Q: The target is a YdcH family protein from Halopseudomonas: MSAPHDICQDLNMTGEEMHERRKNDSELDELMTEYGDLDRRIVDAEKPTSAFISDEEMTAMKSQRLELKDRIMQRVESSQAGG

The starting binder is this nanobody: EVQLVESGGGLVQPGGSLRLSCAASGRTSITSTMGWFRQAPGKGRELVASILGLIGITYYPDSVEGRFTISRDNAKRMVYLQMNSLRAEDTAVYYCAAERYSSPSSGYDYWGQGTQVTVSS

Computed backbone of the complex, before any changes:
Amino acid sequence: MSAPHDICQDLNMTGEEMHERRKNDSELDELMTEYGDLDRRIVDAEKPTSAFISDEEMTAMKSQRLELKDRIMQRVESSQAGG
Amino acid sequence: EVQLVESGGGLVQPGGSLRLSCAASGRTSITSTMGWFRQAPGKGRELVASILGLIGITYYPDSVEGRFTISRDNAKRMVYLQMNSLRAEDTAVYYCAAERYSSPSSGYDYWGQGTQVTVSS
Repeated sequence: MSAPHDICQDLNMTGEEMHERRKNDSELDELMTEYGDLDRRIVDAEKPTSAFISDEEMTAMKSQRLELKDRIMQRVESSQAGG
Repeated sequence: EVQLVESGGGLVQPGGSLRLSCAASGRTSITSTMGWFRQAPGKGRELVASILGLIGITYYPDSVEGRFTISRDNAKRMVYLQMNSLRAEDTAVYYCAAERYSSPSSGYDYWGQGTQVTVSS
């Protein structure tokens, strides 16, 4: 039902660039891994065959996914800006 | 493989505070998403706080936002619920719960036995 949002497109970077950034930034790598895991859990929870999950639990997961995405974008943008 | 034990419940006056603790055993429960639920008599369980994985992003429903705070101490394998400005409607059995990373269809797979919180004059 839901498809993952393409974070790389939002940052004007290729998947290859993101792969290289993750290799060189363990915190970014952890954030991306958590994002993928949470997104998969949301997609699985929306399947007709899944166990019932309350509306509030679904809202919690979606809210946390959005904030996690924001942290990923901030992490990438701050290292692009240099410091 | 994961066991959760709540403590810290009790009787408290309206407007008071209480801190619940959840001791987790098993490696994956501390790095998993954790939640606190409550169940009043005759009602279903409701989520009152969650904390996402090791990253620690929290969520609260409107009914407790600003009054309840979930936190985690990874070194002690503990999760806490700080409850402030308690009201009679907060009276319930409170449960600690944990998600399992490896389950593709999971909500919360692991649950504690519960601890009673009673808010009464």

A: All structures and binding outcomes here are computed, and none is measured.

Q: With each chain numbered sequentially, what does Ile57Phe + Tyr59Leu + Tyr101Gly + Ser105Gly do to the binder in round 1?

A: Binder Ile57 lies against target Gln64, Glu67, Leu68 and Arg71, its backbone hydrogen-bonded to Gln64. Binder Tyr59 hydrogen-bonds to target Glu56 and covers Thr59, Ala60, Ser63 and Gln64. In CDR3, Tyr101 rests on target Arg41 and Ser105 grazes target Ala51. Computed binding goes down sharply, and the variant cannot be placed reliably, so its contacts are unknown. The starting sequence remains the working design.

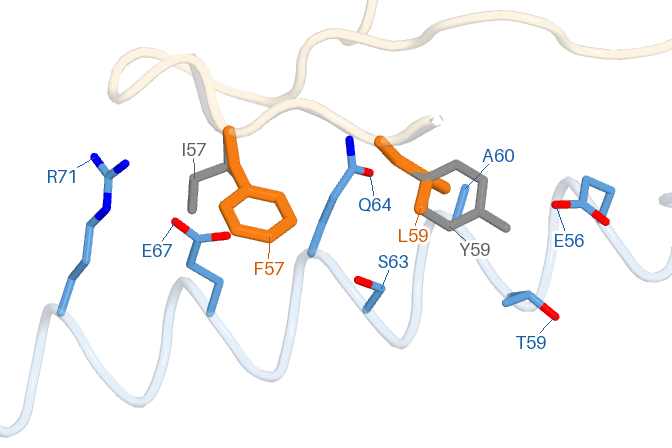
Tyr59Leu + Ile57Phe on the earlier pose near target Glu56, Gln64 and Arg71, with old side chains gray, new ones orange and target residues blue. Only one of the repeated predictions is pictured each time, with dashes for its possible hydrogen bonds; only those that persist from model to model count as bonds in the text.

Q: What about Ser50Asn + Ile57Val + Glu99Leu + Ser106Phe in round 2?

A: Binder Ser50, like Ile57, hydrogen-bonds to target Gln64. In CDR3, Glu99 forms a salt bridge with target Arg41, and Ser106 brushes target Ile53. The variant scores below the working design and is dropped. Its pose is too uncertain to show why.

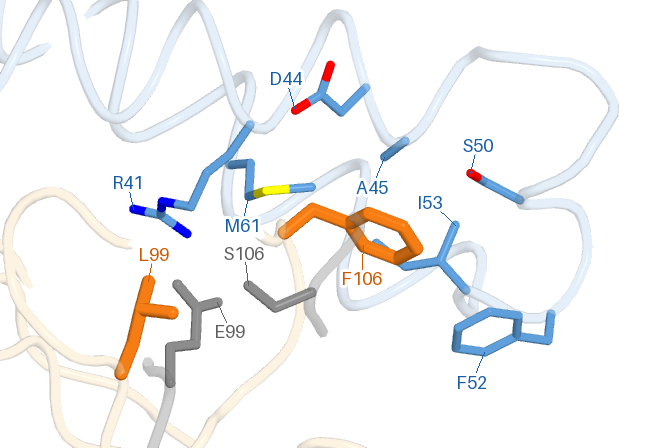
Ser106Phe + Glu99Leu near target Arg41, Asp44 and Ile53.

Q: Round 3 is Leu52Thr + Ile55Val + Tyr59His + Pro104Asp. Where do these sit?

A: Alongside Tyr59 in CDR2, Leu52 contacts target Leu38 and Gln64, and Ile55 contacts target Leu31 and Glu34. Binder Pro104 just reaches target Asp44. The modelled interface deteriorates greatly, with no dependable pose. Shrinking three CDR2 side chains may remove too much packing.

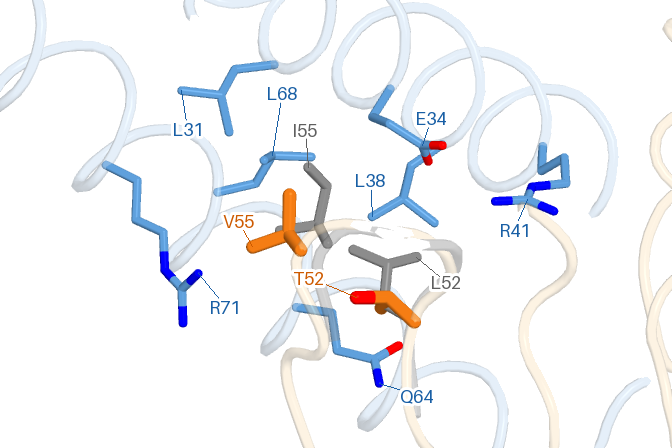
Ile55Val + Leu52Thr on the earlier pose, near target Leu31, Glu34, Leu38 and Gln64.

Q: And round 4, Thr33Asp + Tyr59Ile + Tyr101Trp + Pro104His?

A: Thr33, in CDR1, lightly touches target Arg41, where binder Tyr101 also rests. Binder Tyr59 covers the target helix from Glu56 to Gln64, and Pro104 grazes target Asp44. The predicted effect is strongly negative. With no clear placement, the loss cannot be traced to one replacement.

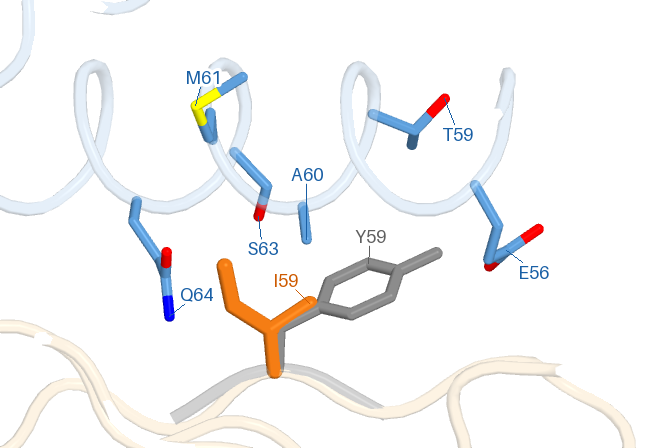
Tyr59Ile on the earlier pose, beside target Glu56, Ala60 and Gln64.

Q: Round 5 has only Tyr59Asp. What happens?

A: This removes the ring lying along that helix and the hydroxyl available to target Glu56. Computed binding goes down steeply, and no trustworthy pose emerges. Here one replacement is enough. Aspartate is probably too short to cover the same surface, and it brings negative charge near a glutamate.

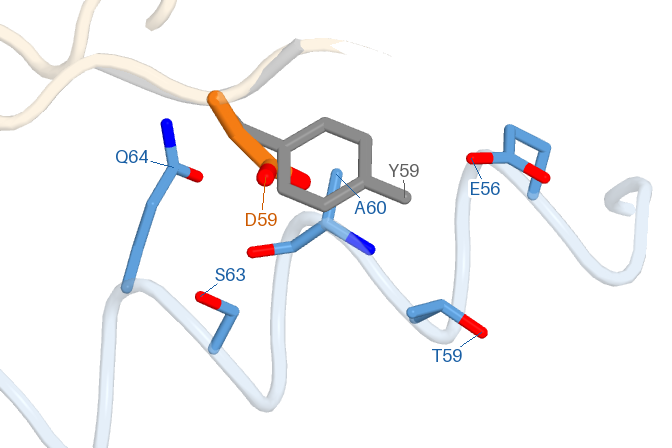
Tyr59Asp on the earlier pose, beside target Glu56, Thr59 and Ala60.

Q: How does Thr33Val + Ser50Ala + Thr58Val + Tyr59Trp fare in round 6?

A: Binder Thr33 and Thr58 skim target Arg41 and Gln64 respectively, while Ser50 and Tyr59 hydrogen-bond to target Gln64 and Glu56. The variant scores far below the working design, its placement unresolved. Every replacement removes a hydroxyl, so lost hydrogen bonds are a plausible cause.

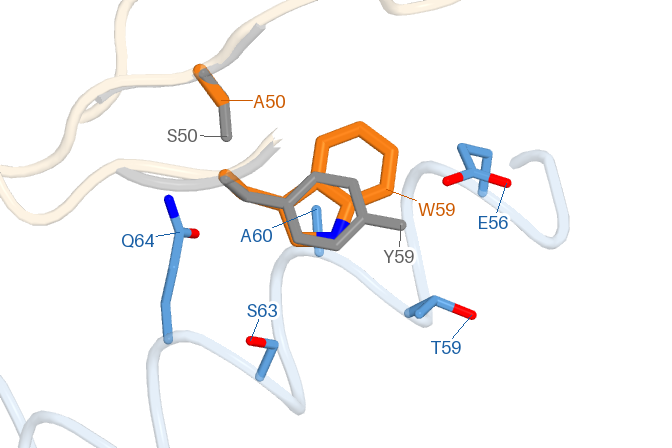
Tyr59Trp + Ser50Ala on the earlier pose, with target Glu56, Ser63 and Gln64.

Q: Round 7 brings Ser50Val + Ile55His + Glu99Thr + Pro104Arg. What did the old residues touch?

A: In order, they meet the target at Gln64, at Leu31 and Glu34, at Arg41, and faintly at Asp44. The modelled interface deteriorates badly, and no new contacts can be assigned. Valine cannot supply serine's side-chain hydrogen bond, which may contribute.

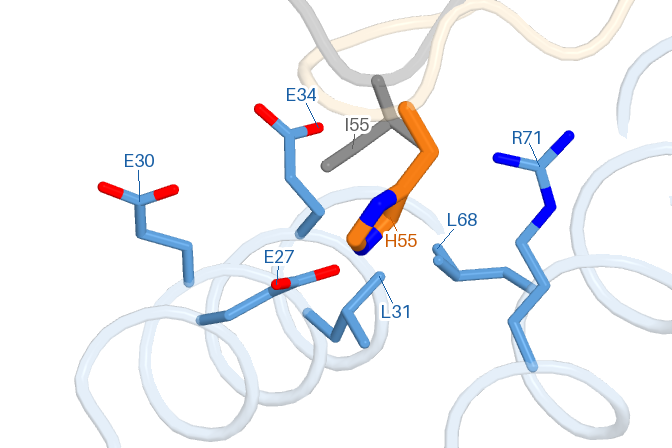
Ile55His on the earlier pose, among target Glu30, Leu31, Glu34 and Arg71.

Q: What of round 8, Thr33Tyr + Tyr59Glu + Tyr101Lys + Tyr108Arg?

A: Binder Thr33 and Tyr101 border target Arg41, Tyr59 bonds to target Glu56, and Tyr108 brushes target Glu57. The predicted effect is very negative, with no settled pose. If the binder kept its orientation, the new glutamate and lysine would each face a like charge, which may disfavor it.

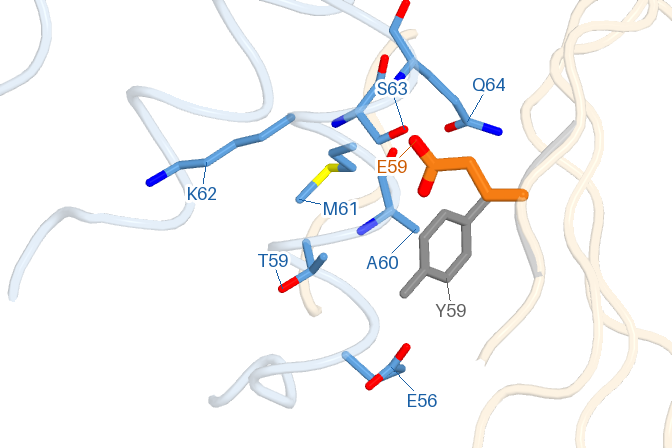
Tyr59Glu on the earlier pose, beside target Glu56, Ala60 and Gln64.

Q: Round 9 is Gly53Thr + Leu54Val + Arg100Ala + Pro104Ser. How does it compare?

A: Binder Gly53 and Arg100 have no persistent target contact, while Leu54 and Pro104 only graze target Glu34 and Asp44. Even so, computed binding goes down heavily and the pose is uncertain. The contacts do not explain this.

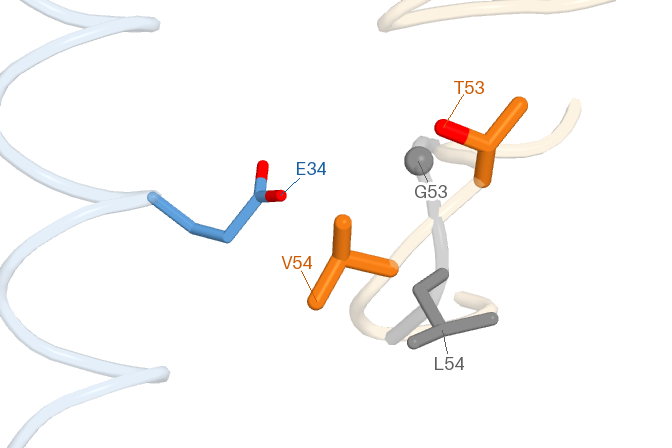
Leu54Val + Gly53Thr on the earlier pose, near target Glu34.

Q: And Ser50Arg + Ile55Met + Tyr59Thr + Ser105Thr in round 10?

A: Binder Ser50 and Tyr59 engage the target helix carrying Gln64, Ile55 rests on target Leu31 and Glu34, and Ser105 skims target Ala51. This scores far below the working design, without a reliable placement. Arginine may crowd the space where serine fits, while threonine offers much less surface than tyrosine.

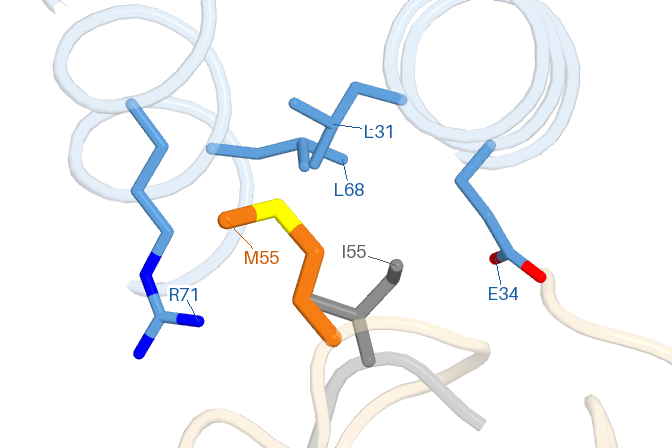
Ile55Met on the earlier pose, near target Leu31, Glu34 and Leu68.

Q: What does round 11 show for Ser32Gly + Gly53Thr + Arg100Ser + Ser102Leu?

A: None of these binder residues touches the target consistently. The modelled interface nevertheless deteriorates severely, leaving no credible pose. Altered loop shape is a possibility, but the contacts offer no explanation.

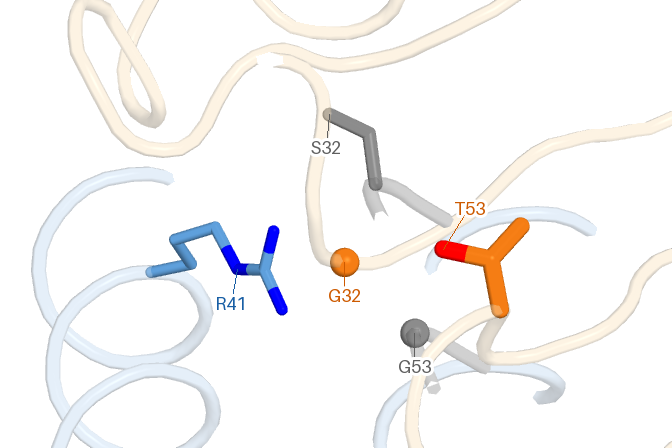
Ser32Gly + Gly53Thr on the earlier pose, with target Arg41.

Q: Round 12 combines Ile51Leu + Tyr59Phe + Tyr101Gln + Pro104Asn. What follows?

A: Binder Ile51 and Pro104 brush target Gln64 and Asp44, Tyr59 bonds to target Glu56, and Tyr101 leans on target Arg41. The predicted effect is strongly negative, and the new contacts are unknown. Phenylalanine keeps the ring but lacks the hydroxyl, which may matter, though the other replacements could be responsible.

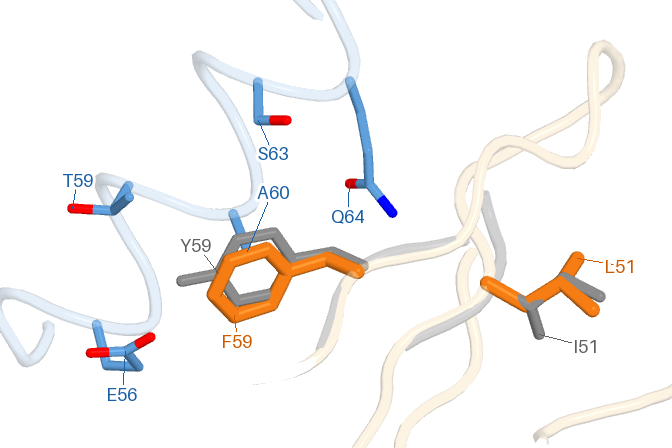
Tyr59Phe + Ile51Leu on the earlier pose, beside target Glu56 and Gln64.

Q: How about round 13, Thr28Ile + Ile57Val + Glu99Tyr + Ser103Tyr?

A: Binder Thr28 and Ser103 make no lasting contact, Ile57 spans target Gln64 to Arg71, and Glu99 pairs with target Arg41. Computed binding goes down sharply, with no firm pose. Valine's reduced packing may play a part. The working design is still the starting sequence.

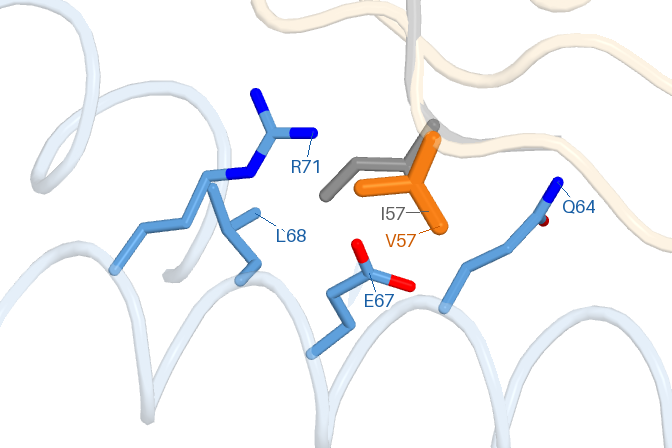
Ile57Val on the earlier pose, against target Gln64, Glu67, Leu68 and Arg71.

Q: Round 14 is Glu99Val + Tyr101Arg + Pro104Thr + Ser106Gly. Where do these sit?

A: All are in CDR3. Glu99 makes the salt bridge to target Arg41 and Tyr101 rests on that arginine, while Pro104 and Ser106 graze target Asp44 and Ile53. The modelled interface improves greatly, and this becomes the working design.

Binder Val99 now lies against target Arg41, Thr104 meets target Arg40, and Arg101 has no stable contact. The backbone of binder Gly106 hydrogen-bonds to target Arg41 and Asp44, and that of binder Ser105 also bonds to Arg41. Removing a rigid proline and adding a flexible glycine may let the loop settle against the helix. No single replacement can be credited, but in this combination the salt bridge is dispensable.

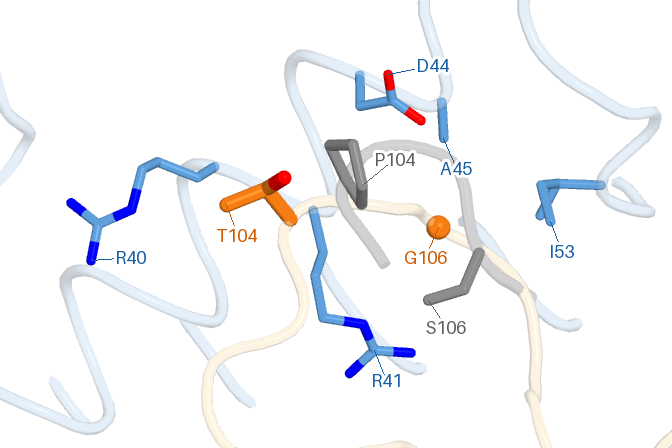
Ser106Gly + Pro104Thr near target Arg40, Arg41 and Asp44.

Q: What does Thr33Glu + Tyr59Phe + Ser103Trp + Thr104Asp do in round 15?

A: Binder Thr33 skims target Arg41, Ser103 skims target Asp37 and Arg41, Tyr59 bonds to target Glu56, and Thr104 contacts target Arg40. The variant scores far below the new working design and is dropped, its pose undetermined. The missing tyrosine hydroxyl is again a suspect, as is tryptophan's bulk in CDR3.

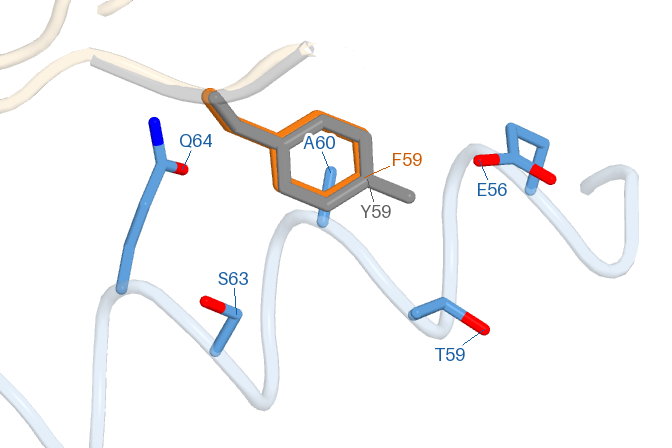
Tyr59Phe on the earlier pose, beside target Glu56, Ala60 and Ser63.

Q: Round 16 has only Ile55Ser. What happens?

A: In the working design, binder Ile55 lies against target Glu30, Leu31 and Glu34. Computed binding goes up, and the replacement is carried forward.

Binder Ser55 hydrogen-bonds to target Glu34 through its side chain and makes backbone hydrogen bonds with target Glu34 and Arg71. Its neighbors Gly53 and Leu54 gain backbone bonds to target Glu34, and Leu54 now rests on target Glu30, although binder Leu52 loses its packing with target Leu38 and Leu68. A small polar residue probably lets the loop gather around the glutamate, outweighing the lost hydrophobic contact.

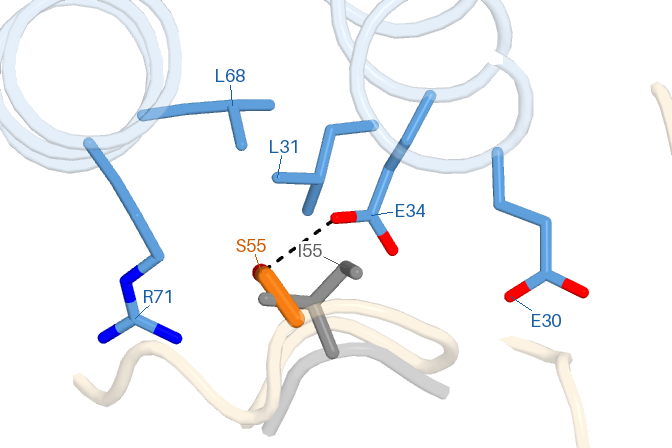
Ile55Ser among target Glu30, Leu31, Glu34 and Arg71.

Q: And round 17, Ser50Glu + Ile57Met + Thr104Asp + Ser105Asn?

A: Binder Ser50 and Ile57 hold target Gln64, Thr104 touches target Arg40, and the Ser105 backbone bonds to target Arg41. The predicted effect is very negative, with no dependable placement, so none is kept. Two added carboxylates may suit this largely acidic face poorly, despite its arginines.

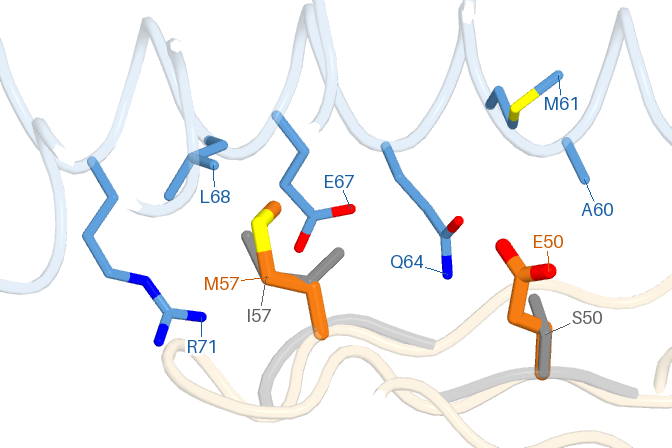
Ile57Met + Ser50Glu on the earlier pose, near target Ala60, Gln64 and Leu68.

Q: Round 18 takes Gly53Thr by itself. How does it fare?

A: Binder Gly53 now bonds to target Glu34 through its backbone. Computed binding is essentially unchanged, and the working design keeps glycine. Threonine preserves that bond, which needs no side chain, while the bond from binder Ser105 to target Arg41 is lost. This suggests that other replacements drove the losses in rounds 9 and 11, though those began from a different working design.

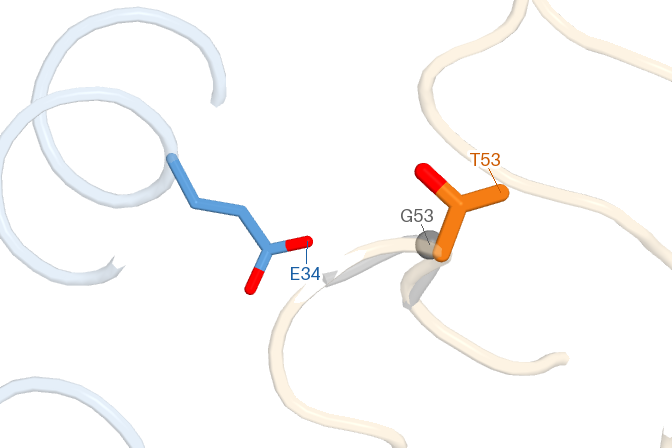
Gly53Thr beside target Glu34.

Q: What about Leu52Phe + Ser55Arg + Gly107Pro + Tyr108Met in round 19?

A: Binder Leu52 contacts target Glu34 and Gln64, and Ser55 bonds to target Glu34 and Arg71. Binder Gly107 brushes target Arg41, Ile53 and Glu57, the last of which binder Tyr108 also grazes. The modelled interface deteriorates greatly, with no reliable pose, and the variant is dropped. Larger side chains may disturb the CDR2 hydrogen bonds, and proline may restrict CDR3.

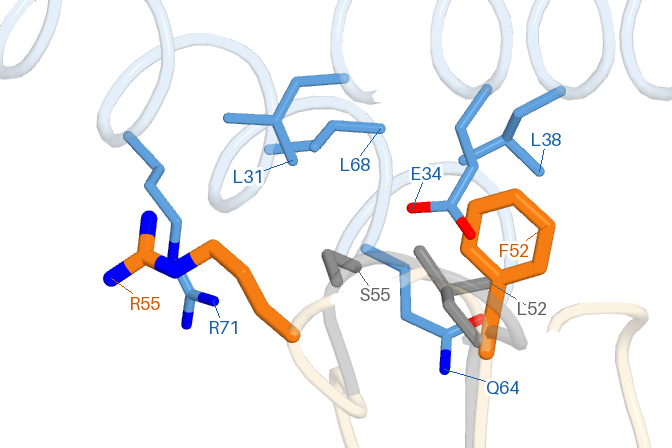
Ser55Arg + Leu52Phe on the earlier pose, near target Glu34, Gln64 and Arg71.

Q: Which design comes out best overall?

A: The one carrying Ile55Ser + Glu99Val + Tyr101Arg + Pro104Thr + Ser106Gly scores far above the start, and its interface is predicted with confidence. Its sequence is: EVQLVESGGGLVQPGGSLRLSCAASGRTSITSTMGWFRQAPGKGRELVASILGLSGITYYPDSVEGRFTISRDNAKRMVYLQMNSLRAEDTAVYYCAAVRRSSTSGGYDYWGQGTQVTVSS

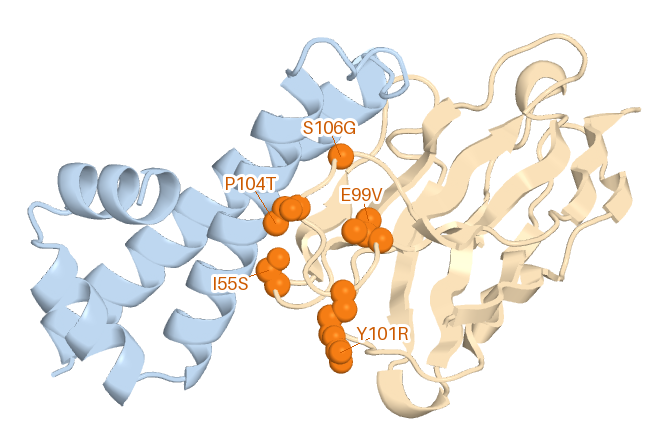
The whole final complex, with the target pale blue, the binder pale orange and side chains that differ from the start as orange spheres.

Q: What does this target want from a binder?

A: Along the target helix from Glu56 to Arg71, the predictions favor keeping binder Tyr59 for its ring and hydroxyl, Ser50 as a small hydrogen-bonding partner, and Ile57 for hydrophobic packing. Every variant altering any of them scores lower, though only Tyr59Asp isolates a position. The binder's framework adds Phe37 and Leu47 against target Glu57, and Pro61 against target Glu56.

Along the target helix from Glu30 to Asp44, they favor loops that offer their backbone to charged side chains. A small polar Ser55 suits CDR2 around target Glu34. In CDR3, compact Val99 and Thr104 and flexible Gly106, introduced together with Arg101, suit target Arg40, Arg41 and Asp44.

The predictions most clearly disfavor aspartate at binder position 59. More tentatively, since these come only in combinations, they disfavor bulk at binder positions 50, 52 and 55, added acidic residues at the interface, and proline at 107. Even loop positions with no steady target contact cannot be assumed free to change.